Substitutions in a nanobody against a Marinobacter antitoxin domain

The target is an antitoxin Xre/MbcA/ParS-like toxin-binding domain-containing protein from Marinobacter: MQTKITTDGKNLFVPIPAVIVSQAGFEAGQLVELTVSEGAICLNEAPEDLRDSDLERLVALVHSEALELFEGDARAKYRWLSLPQESLGGRKPSEMLGSEEGIDAVRLLICRLEHGSVP

The starting binder is a 121-residue nanobody: QVQLVESGGGLVQAGGSLRLSCAASGFTFSNYFMWWYRQAPGKEREWVAAINSSGRITWYADSVKGRFTISRDNAKNTVYLQMNSLKPEDTAVYYCNVYLSFYAGPPANYWGQGTQVTVSA

Backbone model:
């Protein structure tokens, strides 16, 4: 079977026929890991732990929520993300976005700043 | 539109158990923290428990720690509060809560109508 690499001007896409996906033991909506080996692009089952795409989604939520905290002022948002926060033990929010625990801490801080009272 | 509907409250004797449920709709449930609060007659609403988006991390007020367990089922858009070893001082209206802060909509707290829990001595 043949398929074609396409683009929307920003990203590249490859439609994969459902029969090929099924024969490889995958399902629509399943997260996969992409690797390059000997000139081939390989799709493998993603690890059990929090996947990179889930982490990217959560980081996008941090940026959206922080932007709202600063009422759409992107310069203020990025400045805040780069400043040490006492409620984060002196760490910068930008340094904590590599884990679910760090992301949750930043999101909870944003919620506290919006509400004034949360756990 | 955002809607939270609590259920599972009732009358129970001290030492008993209840499980509260909160059915959520109108937002992407799996993206947000969920919270339980309670309000006893003549008192301010107080925080009880919280759970992160995935359900892997939970937080509890000191007064309920070890007795209450918050959980969620993201496939059913539902958050739960398992309440064990209930005491008369747990008598309150219990509310589930979500705070939505996203660029496309108004940031706000959303509350359910509440479910009454009454613990008799």

The site is mostly helical. On the target, acidic E100, E101 and D104 lie near basic R57 and R107 and several leucines, with C111, E114, H115 and the terminal P119 farther along. The binder's CDR1 meets R57, L61, D104, R107 and L108, while CDR2 faces the acidic group and R107. CDR3 reaches E68, C111, E114 and H115, and framework W47 joins W35 against P119.

Residues are numbered sequentially along each chain, without an antibody numbering scheme. Every structure here, and every effect of a sequence change, is computed rather than measured. Each design is built from and compared with the parent, meaning the best design so far.

Do Y99→Q and F102→Q together cost any predicted binding? Yes, some is lost. In the parent's CDR3, Y99 rests against the target's C111, E114 and H115, while F102 only grazes S64 and E68. The design has no reliable placement on the target. Trading two aromatic rings for flexible amides may remove useful surface, but neither substitution can be blamed alone.

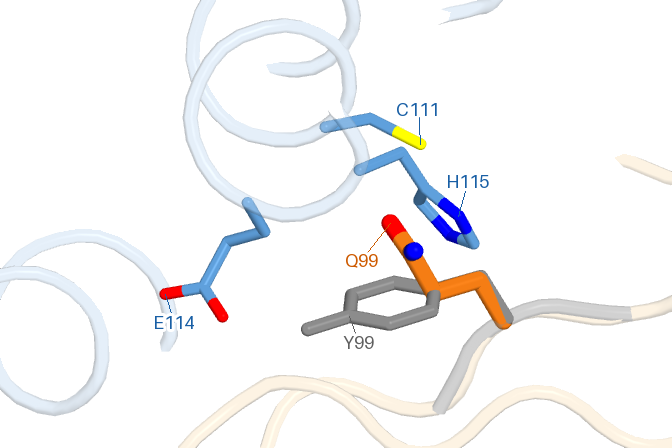
Y99→Q, laid onto the parent's pose near target C111, E114 and H115, with the old side chain gray, the new one orange and target residues blue. These views use one predicted model apiece and draw its polar contacts as dashes; the text follows the consensus of the predictions, so the two can differ.

Before N31→W goes on an order sheet, is it expected to hurt binding? Yes, predicted binding suffers. N31 in CDR1 hydrogen-bonds to the target's R57, touches L61 and uses its backbone to bond to R107. With tryptophan there, the binder's position becomes uncertain. The large indole may be more than this spot can accommodate.

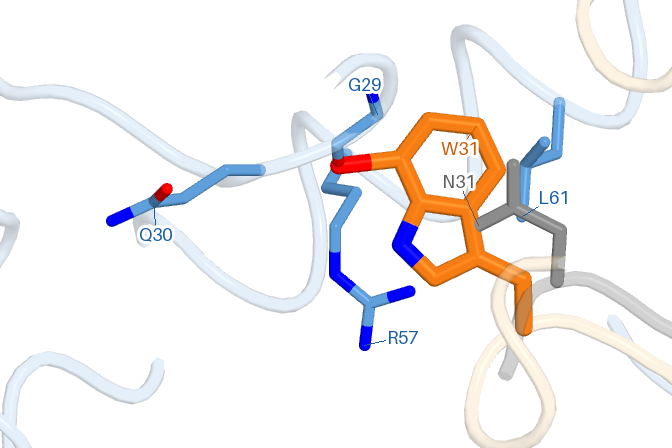
N31→W with target G29, Q30, R57 and L61.

If R56→K is the only difference from the parent, does modelled binding stay the same? No, it decreases. R56 in CDR2 lies against the target's E100 and forms a salt bridge with it, whereas the lysine design yields no trustworthy complex. Since the charge is conserved, arginine's broad, flat guanidinium group, with its several hydrogen-bond donors, probably matters too.

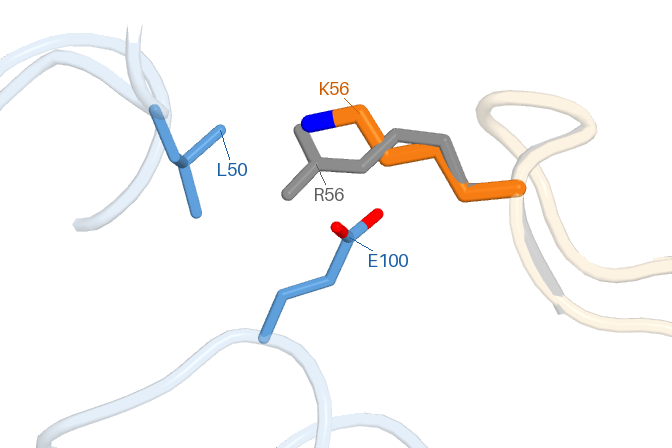
R56→K, laid onto the parent's pose near target L50 and E100.

How does predicted binding shift, if at all, with N109→D? It shifts downward. N109 in CDR3 only brushes the target's H115, yet the design cannot be placed with confidence. So faint a contact does not explain the loss, though added negative charge may be unwelcome near an acidic surface.

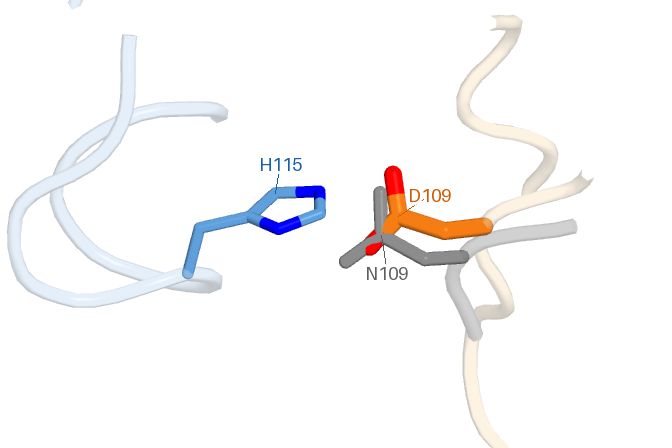
N109→D with target H115.

Does I57→R cost anything in predicted binding? No, it brings a large gain. I57 in CDR2 touches only the target's E101. Arginine keeps that contact and extends to D104, forming a salt bridge. A long, positive side chain appears to suit these two carboxylates much better than a hydrocarbon does. This design becomes the parent.

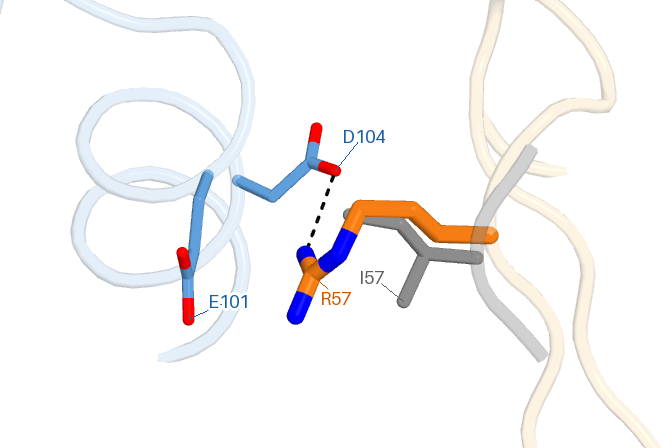
I57→R with target E101 and D104.

Would ordering S53→T and S54→Y together be expected to hurt binding? No, the pair is predicted to help. In CDR2, T53 keeps the serine's hydrogen bond to the target's R107 and adds contact with L58. Y54 gives up the serine's bond to E100, but lies against the target's L50, D54 and L58 and hydrogen-bonds to its R57. Elsewhere, binder S30 gains side-chain and backbone bonds to target R57, and binder R56 bonds to the backbone of E48.

Covering the leucines while adding polar links plausibly explains the gain, although the credit cannot be divided between the substitutions. Both are carried into the new parent.

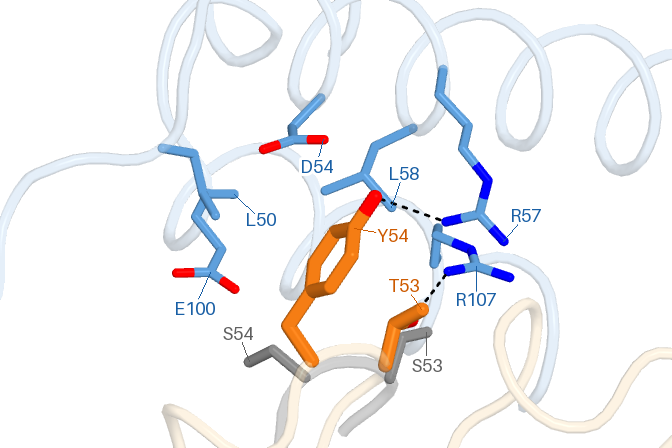
S53→T and S54→Y with target L50, D54, R57, L58, E100 and R107.

With Y54→R as the only change, does modelled binding remain the same? No, it falls sharply. Arginine makes salt bridges to the target's D54 and E100, but loses the tyrosine's contacts with L50 and L58 and its bond to target R57. Binder S30 also loses both bonds to that arginine, and T53 loses its bond to R107. The new charge pairs apparently cannot replace the ring and the network around it, so the parent keeps Y54.

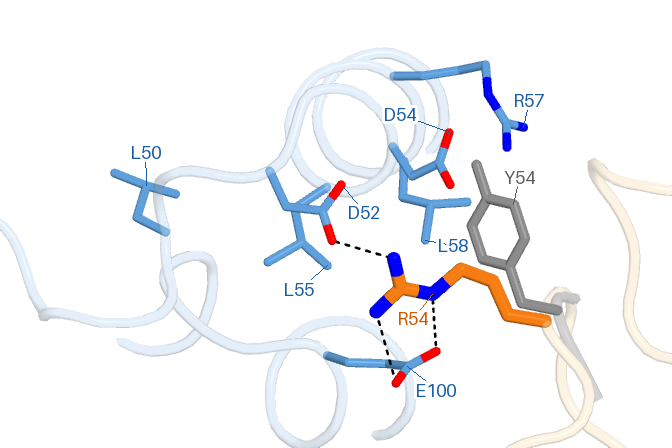
Y54→R with target L50, D54, R57, L58 and E100.

Which way does predicted binding move with Y99→Q alone? It hardly moves. In this parent, Y99 touches the target's C111, E114 and H115 and hydrogen-bonds to the last two. Glutamine retains only contact with H115, but the binder's L100 backbone gains a bond to H115 and its Y103 settles against E68. These CDR3 adjustments may offset the loss.

The result does not prove that F102→Q caused the earlier decline, because the parent has changed since then. With no gain, Y99 stays.

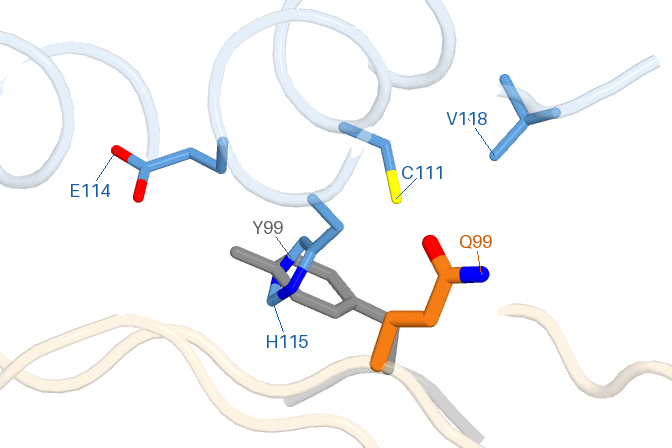
Y99→Q with target C111, E114, H115 and V118.

Is there a cost in predicted binding for N31→G? No, there is a gain. Glycine gives up the asparagine's hydrogen bond to target R57 and its contact with L61, but preserves the backbone bond to R107. Binder Y99 meanwhile trades contact with E114 for V118.

The contacts alone do not explain the improvement. Together with the tryptophan result, it suggests that position 31 benefits from little bulk or from backbone freedom. The glycine design becomes the parent.

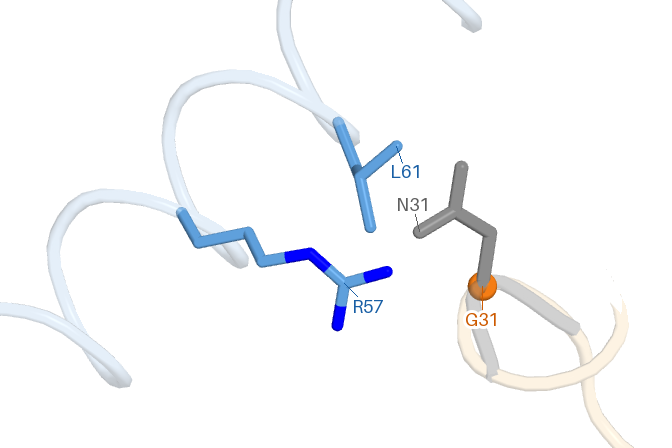
N31→G with target R57 and L61.

Before we order S30→R with F33→H, do the predictions show any harm to binding? Yes, it suffers badly. In the parent's CDR1, S30 bonds to target R57 through both side chain and backbone, and F33 sits against D104 and L108. No dependable binding arrangement emerges for the design. Arginine may repel the target's R57, and the more polar histidine may cover L108 poorly, but either or both could be responsible. Neither is kept.

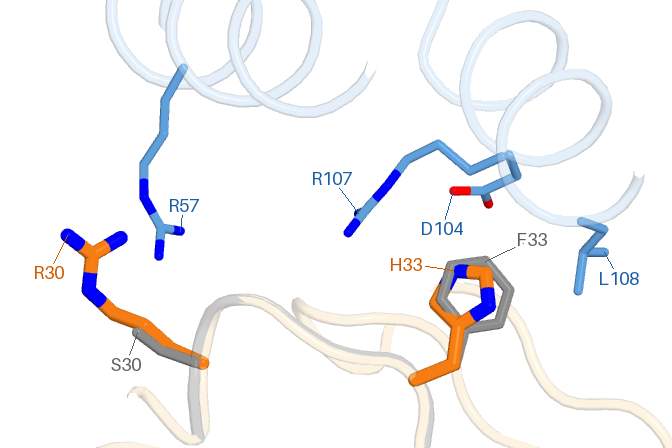
S30→R and F33→H, laid onto the parent's pose near target R57, D104, R107 and L108.

If T28→P and Y54→F are the only differences, is modelled binding unchanged? No, it decreases greatly. T28 in CDR1 only skims target R57, and proline makes no consistent contact. F54 still meets the target's L50 and D54, but loses L58 and, lacking a hydroxyl, the bond to R57. Binder S30 loses its bonds to that same arginine, and Y37 leaves P119. New contacts from binder Y99 to E114 and P107 to E68 do not make up for this.

As with Y54→R, the network around target R57 comes apart, which points toward the tyrosine hydroxyl. However, proline could also distort CDR1 near S30, so the cause remains uncertain.

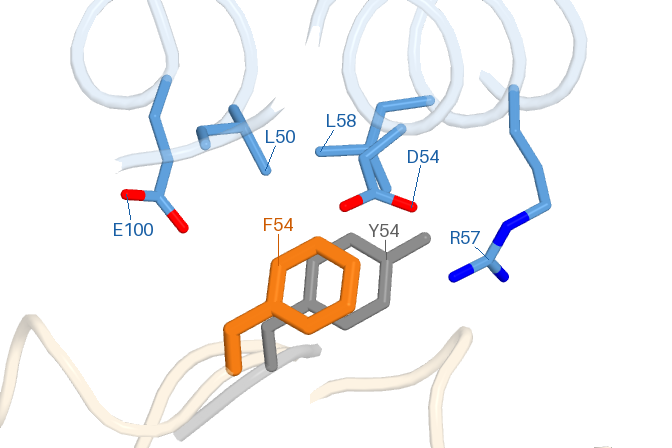
Y54→F with target L50, D54, R57, L58 and E100.

Does predicted binding shift with P107→Y? It stays about level. P107 in CDR3 touches the target's E114 in this parent, while tyrosine finds no lasting partner. The proline's contact seems dispensable and the ring adds nothing evident, so the parent is retained.

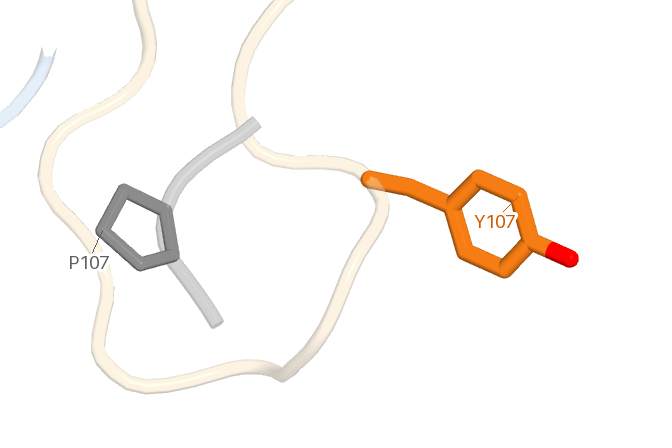
P107→Y, with the parent laid onto the new pose and no target residue close enough to be drawn.

Does N52→S cost us predicted binding? Yes, a great deal. N52 in CDR2 nestles against the target's D104 and hydrogen-bonds to both it and E100. With serine, the complex is no longer confidently modelled. A short hydroxyl side chain probably cannot span the two carboxylates as the amide does.

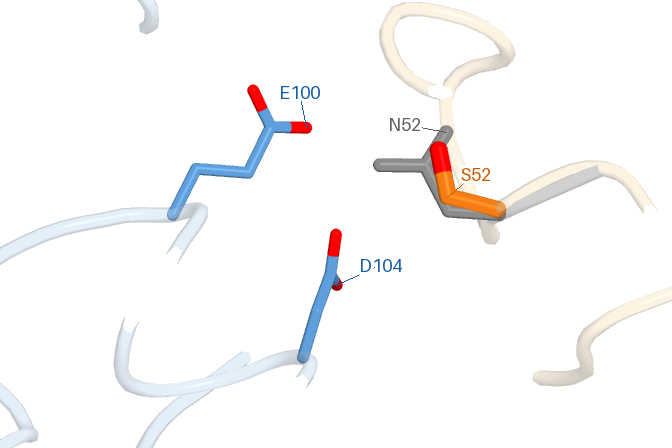
N52→S, laid onto the parent's pose near target E100 and D104.

Is Y99→D expected to hurt binding if we order it? Yes, predicted binding drops steeply. Y99 now lies against the target's C111, H115 and V118, and the aspartate design has no well-defined position. Aspartate is shorter than the glutamine tolerated in an earlier parent, and it brings negative charge to a partly nonpolar patch near the target's E114. Either feature could hurt.

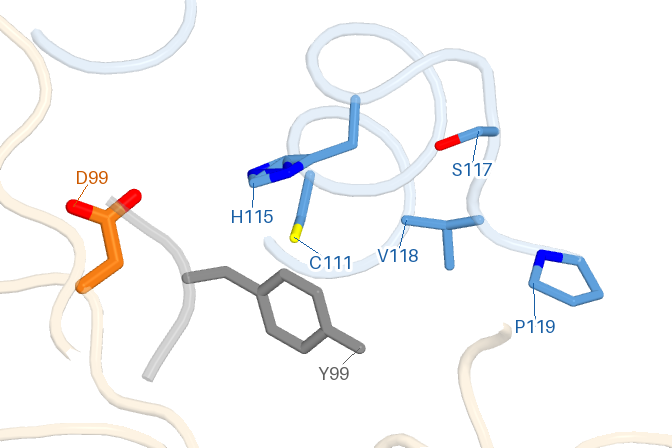
Y99→D with target C111, H115, S117, V118 and P119.

If N52→H is the sole difference, does modelled binding hold? No, it decreases greatly. The parent's bonds from N52 to target E100 and D104 give way to an uncertain pose. Histidine can donate hydrogen bonds, but its ring is larger and presents them at different angles. Since the smaller serine also fares poorly, this position seems to need asparagine's particular size and geometry.

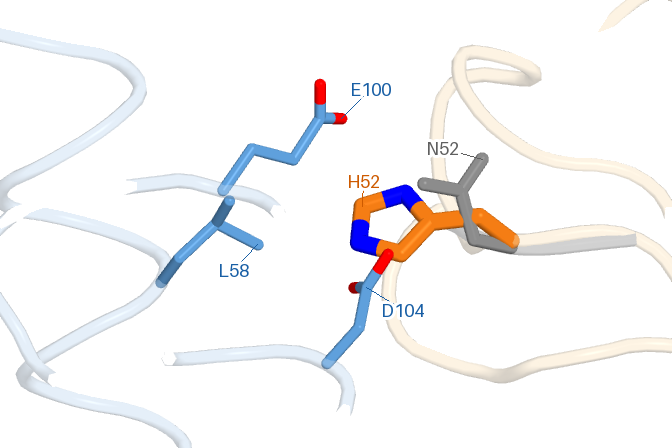
N52→H, laid onto the parent's pose near target L58, E100 and D104.

How does predicted binding respond to Y99→T? It shifts far downward. Threonine replaces the ring that covers the target's C111, H115 and V118, and no convincing placement results. Threonine is neutral, so charge cannot account for both this loss and the aspartate one. Reach is the likelier common factor, with tyrosine and glutamine long enough to meet H115, although glutamine was tested before N31→G.

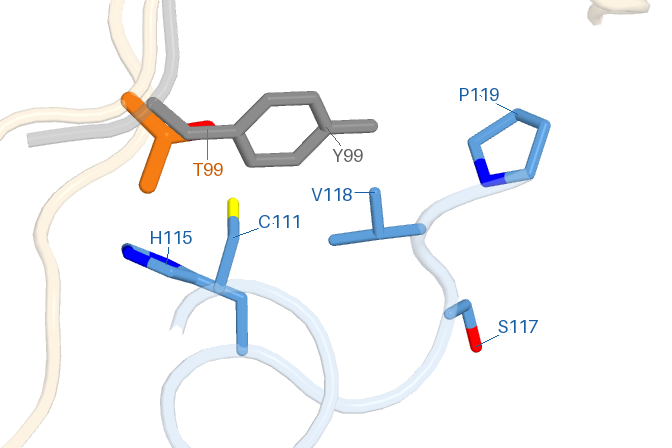
Y99→T, laid onto the parent's pose near target C111, H115, S117, V118 and P119.

The best design overall carries N31→G, S53→T, S54→Y and I57→R. It has a confidently modelled interface and is predicted to bind far better than the start: QVQLVESGGGLVQAGGSLRLSCAASGFTFSGYFMWWYRQAPGKEREWVAAINTYGRRTWYADSVKGRFTISRDNAKNTVYLQMNSLKPEDTAVYYCNVYLSFYAGPPANYWGQGTQVTVSA

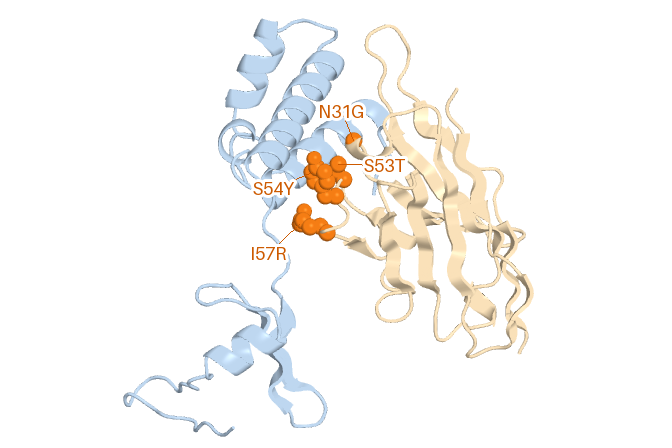
The whole final complex, with the target pale blue, the binder pale orange and side chains that differ from the start as orange spheres.

The predictions favor a binder whose CDR2 matches the target's acidic group closely, with arginines at binder positions 56 and 57 for E100 and D104, and asparagine at 52 bridging the two. They favor tyrosine at 54, covering the target's L50 and L58 and joining binder S30 in bonding to target R57. Beside these, binder T53 and the backbone of G31 hold R107. In the final model, the binder's F33, W35, Y37 and W47 cover L108, V118 and P119. Binder position 99 appears to need a side chain long enough to reach H115, while 107 tolerates tyrosine without benefit.

The predictions disfavor tryptophan at binder position 31, serine or histidine at 52, lysine at 56, aspartate or threonine at 99, and aspartate at 109. They also disfavor arginine at 54, where even new salt bridges do not make up for the lost tyrosine.